The binder covers a patch of thioredoxin from Mucilaginibacter where helices meet neighbouring loops and the edge of a strand, a surface with methionines and prolines in the middle and charged side chains around the rim.

Target sequence: MIKIIDKTNFRKKVLNGSGLQIARFCAEWSGPCQMMGPIYQEMFDHYSSRASFYKIDVDEAPFLKNQLGVIELPTLFFYKNGKVIEIVTGMTTREFLIEKIEKALNH

Starting binder, a 124-residue nanobody: QVQLQESGGGLVQAGGSLRLSCAASEHTLIIYAMGWFRQAPGKEREFVAAIFWDDGRAYYADSVKGRFTISRDNAKRTQYLQMSSLKPEDTAVYYCAAEYYDPGDPRQKLDLYWGQGTQVTVSS

In silico complex, binder last:
Amino acid sequence: MIKIIDKTNFRKKVLNGSGLQIARFCAEWSGPCQMMGPIYQEMFDHYSSRASFYKIDVDEAPFLKNQLGVIELPTLFFYKNGKVIEIVTGMTTREFLIEKIEKALNH
Amino acid sequence: QVQLQESGGGLVQAGGSLRLSCAASEHTLIIYAMGWFRQAPGKEREFVAAIFWDDGRAYYADSVKGRFTISRDNAKRTQYLQMSSLKPEDTAVYYCAAEYYDPGDPRQKLDLYWGQGTQVTVSS
Repeated sequence: MIKIIDKTNFRKKVLNGSGLQIARFCAEWSGPCQMMGPIYQEMFDHYSSRASFYKIDVDEAPFLKNQLGVIELPTLFFYKNGKVIEIVTGMTTREFLIEKIEKALNH
Repeated sequence: QVQLQESGGGLVQAGGSLRLSCAASEHTLIIYAMGWFRQAPGKEREFVAAIFWDDGRAYYADSVKGRFTISRDNAKRTQYLQMSSLKPEDTAVYYCAAEYYDPGDPRQKLDLYWGQGTQVTVSS
């Protein structure tokens, strides 16, 4: 399942997690987030054995939103070994996300 | 300029049915997905349903699963929302949404466009 992240568990789960950690910032009021949600679920269903997937509600985690400079929704951060290796902003195709995940897995 | 044309809204009694349609007139971009959102007075806009254009795979909000069916006619560039077992809680302005992409854009960014909305009123 896609795990929920806020300021209390971000360091432990995302920064200190082993392997690829993907965190999606979204809000329930965001049309783009709602339209892209099924694609994010599809990526989790396919890649969950090789990467960790998280969701962060910007209305429930305003500190994280501000600290990471999230403006456009959805925004995906790809973390490996505590370091951001890719940021994907806005709505993109399924094929683009697959490309980014595969690249990040081989990083 | 209007690129999405909604129709089919109106007044219906609880338990009744309505069919919404939305035609996409934009031809220079490829439809990636279409969908419906709704907004009741004093509430935020919420997701209702979406359909991916290439394979017809559909997704629904939990509140409408089993009652609403989204479909598309590729040749007419039109999506449909069949609403059944309507409840007063379904009363809202329903907005057509469309995701387009430019196949030449190396970032493969999608753009989301909105219709002007159509009123659905469900009386008890």

Every structure and binding effect described here is a prediction made by computer, not a measurement. Residues are numbered sequentially along each chain, without an antibody numbering scheme. Each round makes substitutions in the current lead, the best design so far, and is judged against it.

## Round 1

Problem: Estimate whether Arg57Trp/Arg107Phe improves, impairs, or maintains binding.

Solution: It likely impairs binding severely, so the starting design stays. Arg57, in the binder's CDR2, forms a salt bridge with target Glu42, while Arg107 in CDR3 only grazes target Thr92 and Phe96. The variant has no reliable pose. Tryptophan cannot pair with a carboxylate as arginine does, which may explain the loss, though either substitution could contribute.

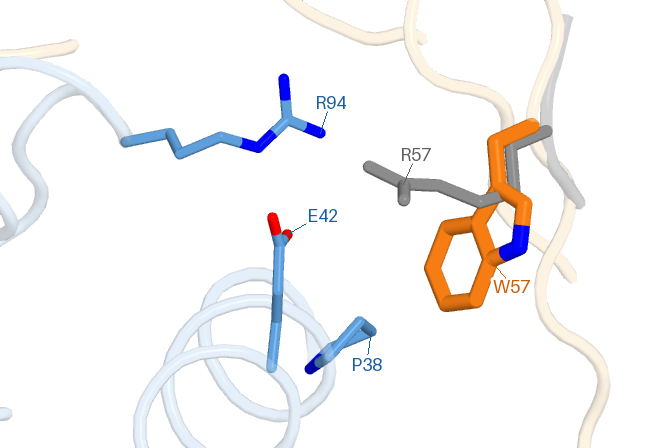
Arg57Trp beside target Pro38, Glu42 and Arg94, with the old side chain gray, the new one orange and target residues blue. Only one of the repeated predictions is pictured each time, with dashes for its possible hydrogen bonds; the discussion ignores those that don't recur across predictions.

## Round 2

Problem: How does Gly35Arg/Leu110Asp alter the way the binder recognises the target?

Solution: Predicted recognition worsens sharply, and the pair is dropped. Binder Gly35 in CDR1 lies just within reach of target Met35, and Leu110 in CDR3 rests against target Met91, Thr92 and Thr93. No convincing complex emerges, plausibly because both substitutions put charge beside methionines.

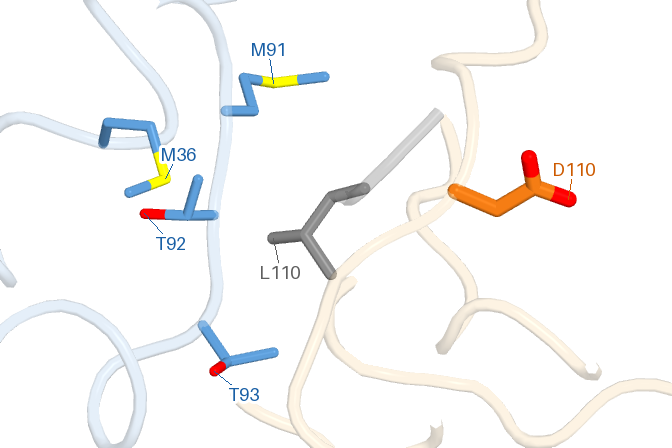
Leu110Asp, laid onto the earlier design's pose, near target Met36, Met91, Thr92 and Thr93.

## Round 3

Problem: Should the Arg107Lys/Leu110Val variant bind worse than the current lead?

Solution: No, it is expected to bind about the same, and the lead stands. Lysine keeps the charge and marginal contacts of Arg107. Valine keeps leucine's packing and its backbone hydrogen bond with target Met91, although binder Leu112 loses touch with target Met35. Position 110 apparently tolerates a shorter nonpolar side chain.

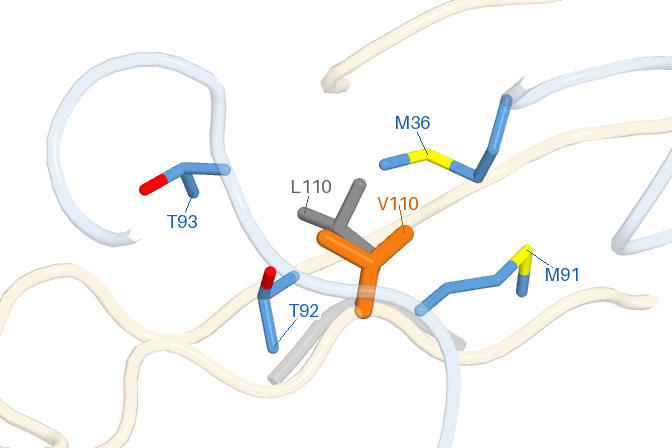
Leu110Val near target Met36, Met91, Thr92 and Thr93.

## Round 4

Problem: Does Tyr32Asn/Asp55Glu give the binder better affinity than the current lead has?

Solution: No, predicted affinity is much poorer, and neither substitution is kept. Tyr32 in CDR1 lies against target Ile39 and Thr93 and hydrogen-bonds to the backbone of target Arg94, whereas Asp55 in CDR2 makes no lasting contact. The variant's placement is uncertain. Small, polar asparagine may offer too little nonpolar surface here.

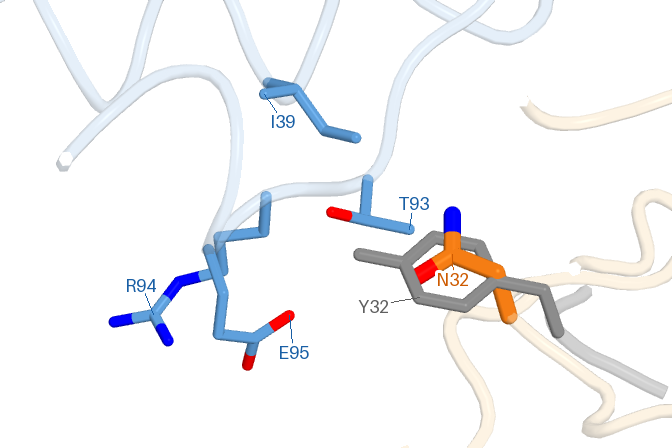
Tyr32Asn near target Ile39, Thr93, Arg94 and Glu95.

## Round 5

Problem: Estimate whether Gln108Arg improves, impairs, or maintains binding.

Solution: It likely impairs binding and is set aside. Gln108 in CDR3 hydrogen-bonds to target Thr93 through both backbone and side chain, and leans on target Phe96. With arginine, no dependable pose is found, suggesting that a long, charged side chain fits poorly here.

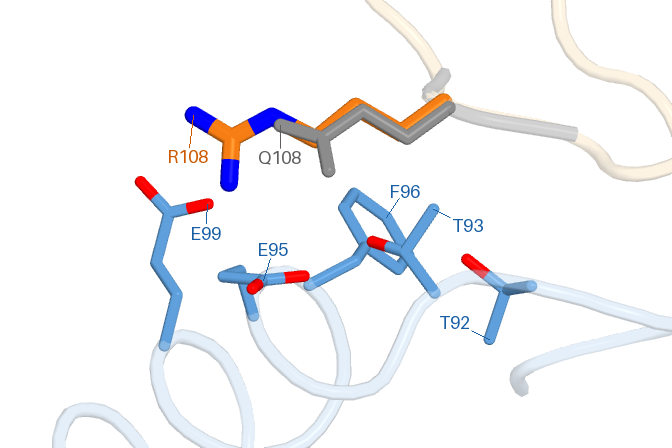
Gln108Arg near target Thr92, Thr93, Glu95 and Phe96.

## Round 6

Problem: How does Tyr59Phe alter recognition of the target?

Solution: Modelled recognition worsens greatly, so tyrosine stays. Tyr59 in CDR2 sits against target Pro38. Phenylalanine removes only the hydroxyl, yet the binder no longer settles into a clear pose. That hydroxyl has no evident hydrogen-bond partner on the target, so the contacts do not explain the loss.

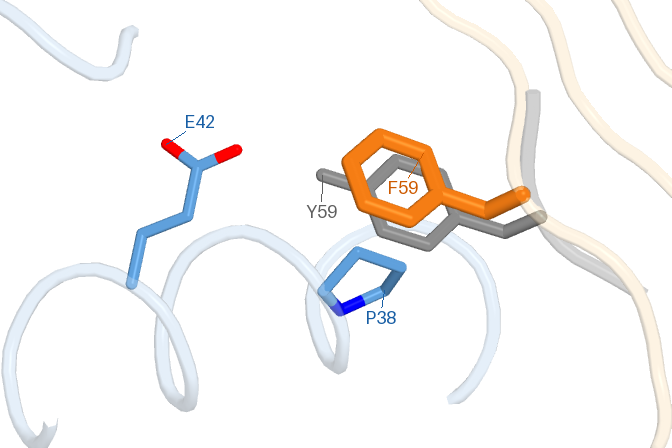
Tyr59Phe near target Pro38 and Glu42.

## Round 7

Problem: Should the Tyr59Trp variant bind worse than the current lead?

Solution: No, it is predicted to bind better and becomes the current lead. Tryptophan keeps the contact with target Pro38 and also reaches target Met35, while binder Trp114 loses contact with target Gly31. The broader ring probably covers this nonpolar patch more fully. Unlike phenylalanine, it also retains a hydrogen-bond donor, which may matter.

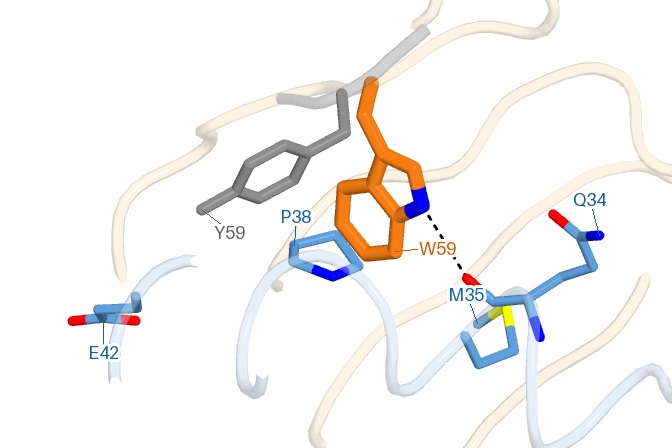
Tyr59Trp near target Gln34, Met35, Pro38 and Glu42.

## Round 8

Problem: Does Asp111Val give better affinity than the current lead has?

Solution: No, computed affinity is about equal, and aspartate remains. Either side chain at this CDR3 position merely brushes target Met91, so trading a charge for a nonpolar group seems to matter little.

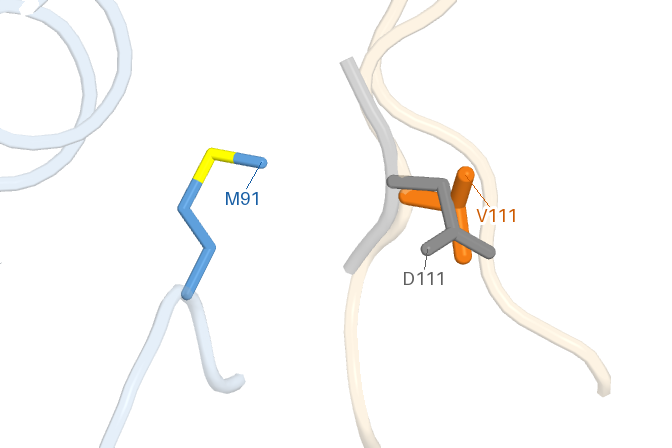
Asp111Val near target Met91.

## Round 9

Problem: Estimate whether Glu99Met/Leu110Ala improves, impairs, or maintains binding.

Solution: It likely improves binding, and both substitutions are carried forward. Binder Glu99 in CDR3 presses a carboxylate against target Met35 and Met91; its replacement contacts Met91 without the charge. Ala110 gives up packing against target Thr92 but keeps its packing and backbone hydrogen bond with Met91. Binder Gln108 loses its backbone bond to target Thr93. Removing a charge from among methionines may outweigh these losses, though neither substitution is tested alone.

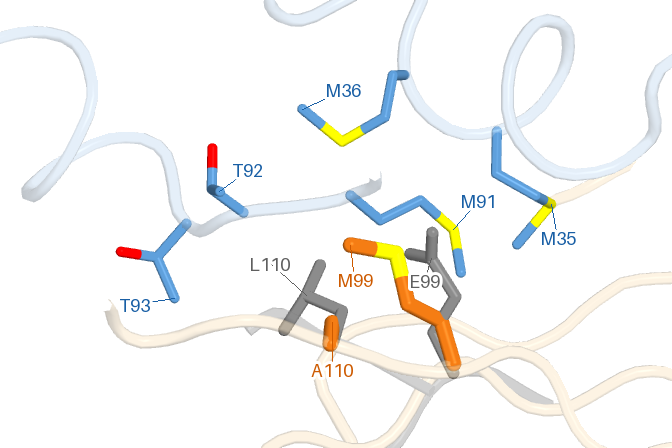
Glu99Met/Leu110Ala near target Met35, Met36, Met91, Thr92 and Thr93.

## Round 10

Problem: How does Phe52Met/Leu112Lys alter recognition of the target?

Solution: Recognition is predicted to worsen drastically, and the lead is unchanged. Phe52 in CDR2 covers target Pro38 and Ile39, and Leu112 in CDR3 nestles among target Gly31, Pro32, Met35 and Met91. The variant cannot be placed with confidence. Burying lysine in that nonpolar hollow is probably costly, and losing the ring may add to the damage.

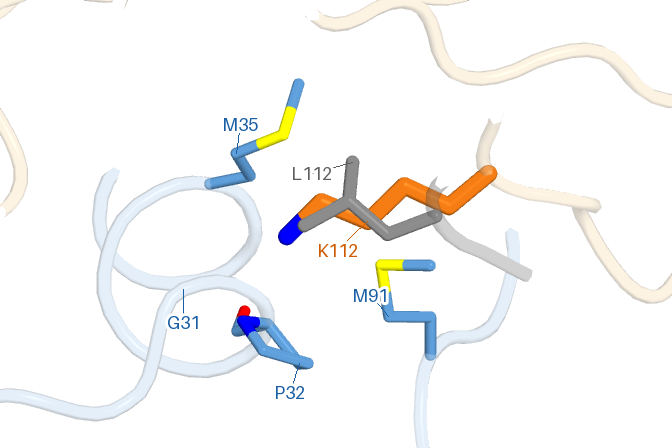
Leu112Lys near target Gly31, Pro32, Met35 and Met91.

## Round 11

Problem: Should the Tyr32Phe/Pro106Asn variant bind worse than the current lead?

Solution: Yes, it is expected to bind far worse and is discarded. Binder Phe32 still touches target Ile39 but loses Thr93 and the hydrogen bond to the Arg94 backbone. In CDR3, Asn106 lacks proline's faint contact with target Phe96, and Lys109 loses a hydrogen bond to target Thr89. Removing proline may loosen the loop, so position 32 need not be the cause.

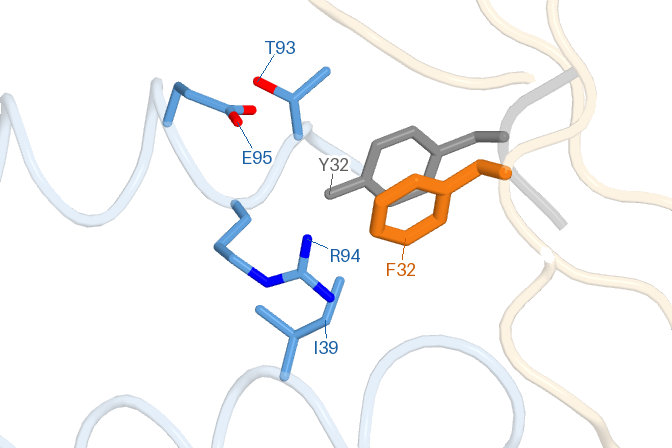
Tyr32Phe near target Ile39, Thr93, Arg94 and Glu95.

## Round 12

Problem: Does Tyr100Lys/Asp111Ser give better affinity than the current lead has?

Solution: Yes, predicted affinity is better, and this variant takes the lead. Neither tyrosine nor lysine at CDR3 position 100 holds a stable contact with the target, and Ser111 skims target Met91 as aspartate does. The contacts leave the gain unexplained; a change in loop shape or overall charge is possible.

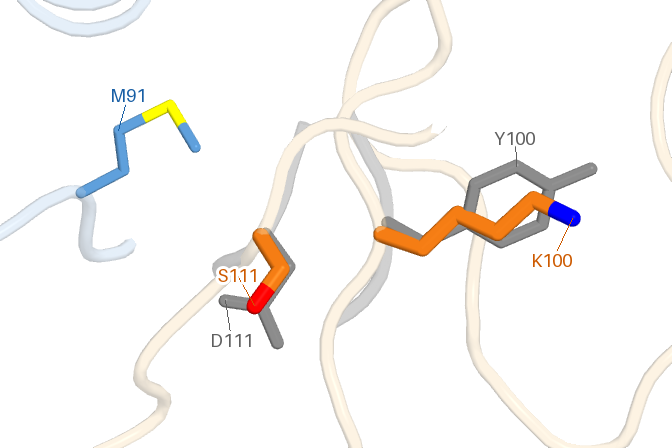
Tyr100Lys/Asp111Ser with target Met91.

## Round 13

Problem: Estimate whether Trp59Val/Pro106Val improves, impairs, or maintains binding.

Solution: It likely impairs binding heavily and is not kept. In the current lead, binder Trp59 contacts target Met35 and Pro38 and hydrogen-bonds to the backbone of target Gln34. Valine reaches only Pro38. Binder Val106 drifts from target Phe96, Met99 shifts from target Met35 to Met36, and Asp54 approaches the like-charged target Glu95. A new bond from binder Lys109 to the target Thr89 backbone evidently does not compensate. Losing the large ring is a plausible cause, as is losing proline.

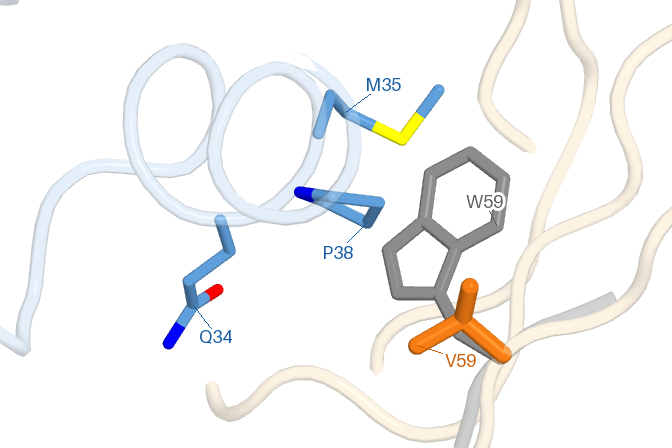
Trp59Val near target Gln34, Met35 and Pro38.

## Round 14

Problem: How does Gln108Glu/Ser111Met alter recognition of the target?

Solution: Computed recognition worsens, so the lead holds. Binder Glu108 keeps glutamine's hydrogen bond and packing with target Thr93 but brings negative charge near target Glu95. Met111, like serine, scarcely meets target Met91, leaving repulsion as the likelier explanation.

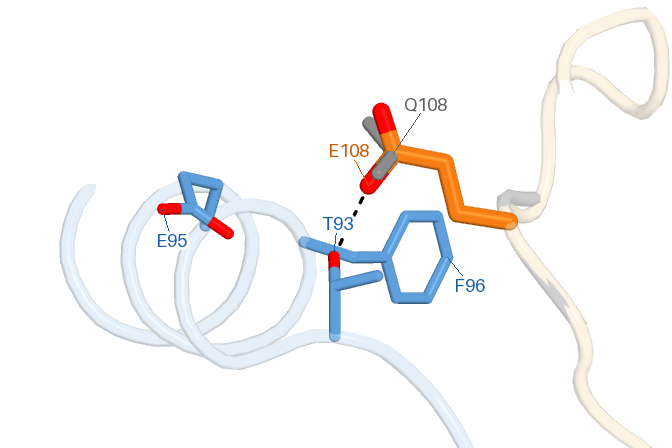
Gln108Glu near target Thr93, Glu95 and Phe96.

## Round 15

Problem: Should the Tyr32Ile/Gln108His variant bind worse than the current lead?

Solution: No, it is predicted to bind better, and both substitutions are adopted. Binder His108 keeps the hydrogen bond to target Thr93, adds one from its backbone to Thr92, and rests against Phe96. Binder Ile32 retains only the Thr93 contact, giving up target Ile39 and the hydrogen bonds to Arg94, so those bonds appear dispensable. Binder Met99 also gains target Met36. A largely neutral polar ring may suit position 108, but the two substitutions share the credit.

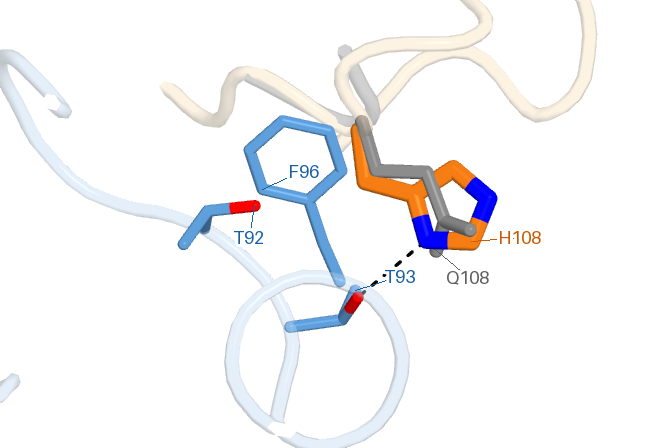
Gln108His near target Thr92, Thr93 and Phe96.

## Round 16

Problem: Does Phe52Leu/Lys109His give better affinity than the current lead has?

Solution: No, modelled affinity is far poorer, and the pair is dropped. Binder Lys109 forms a salt bridge with target Glu72 and a hydrogen bond to Thr89; the shorter histidine makes neither. Binder Leu52 keeps target Ile39 but loses phenylalanine's contacts with Pro38 and Arg94. A new salt bridge from binder Asp55 to target Arg94 apparently cannot offset these losses.

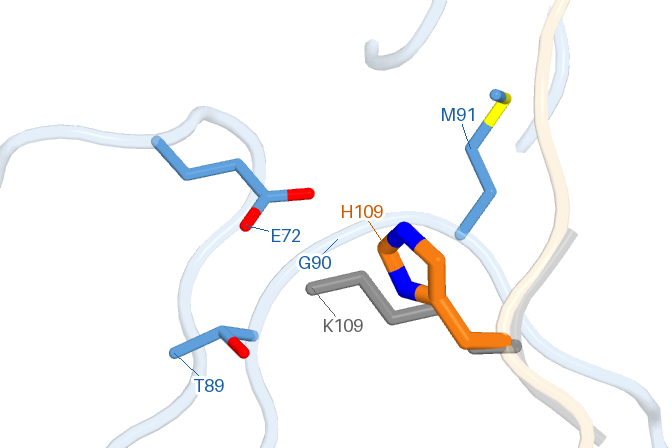
Lys109His near target Glu72, Thr89, Gly90 and Met91.

## Round 17

Problem: Estimate whether Asp54Gln/Lys109Leu improves, impairs, or maintains binding.

Solution: It likely impairs binding greatly, and the lead stays. Two salt bridges disappear: Asp54 in CDR2 with target Arg94, and binder Lys109 with target Glu72. Gln54 finds no steady partner, and Leu109 only brushes the target, losing the Thr89 hydrogen bond too. Binder Arg107 and His108 lose their backbone bonds to target Thr92, and Arg107 leaves target Phe96, suggesting that the charge pairs help hold the loops in place.

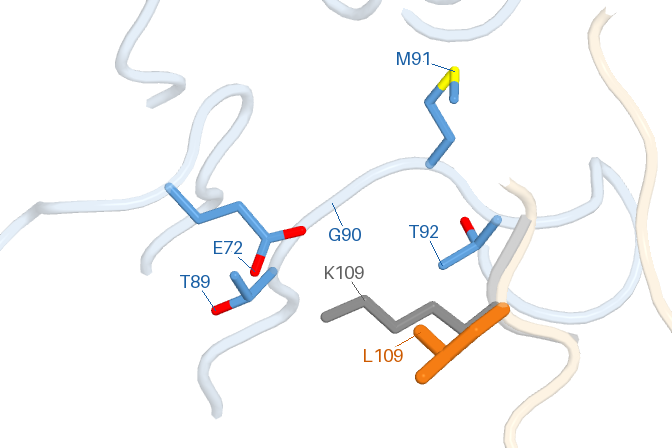
Lys109Leu near target Glu72, Thr89, Gly90, Met91 and Thr92.

## The final design

The best design is the lead from round 15, carrying Tyr32Ile/Tyr59Trp/Glu99Met/Tyr100Lys/Gln108His/Leu110Ala/Asp111Ser. It is predicted to bind far better than the starting design, with a confidently modelled interface.

Final sequence: QVQLQESGGGLVQAGGSLRLSCAASEHTLIIIAMGWFRQAPGKEREFVAAIFWDDGRAWYADSVKGRFTISRDNAKRTQYLQMSSLKPEDTAVYYCAAMKYDPGDPRHKASLYWGQGTQVTVSS

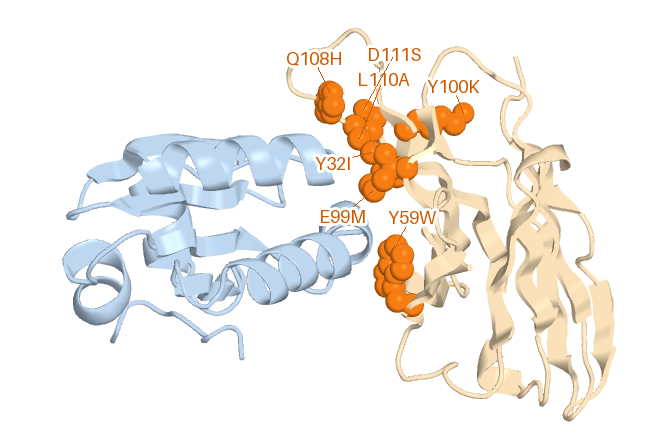
The whole final complex, with the target pale blue, the binder pale orange and side chains that differ from the start as orange spheres.

## What this target wants

The predictions favor nonpolar cover for target Met35, Pro38, Ile39 and Met91. The binder supplies it through Phe52, Trp59, Met99 and Leu112, supported by framework Phe37. Position 59 does best with a large ring that can also donate a hydrogen bond, the one gain traced to a single substitution.

Along target Met91 to Thr93, they favor a small nonpolar residue at binder position 110, whose backbone bonds to Met91, and a neutral hydrogen-bonding residue at 108, with histidine in the best design. Isoleucine serves at position 32 alongside that histidine. At the rim, they favor keeping binder Asp54, Arg57 and Lys109, paired with target Arg94, Glu42 and Glu72 respectively.

The changes to avoid are charge at binder positions 35, 108, 110 and 112, smaller side chains at 52 and 59, broken salt bridges, and perhaps loss of Pro106. Most of these warnings come from paired substitutions, so they are firmer for the pairs than for any one position.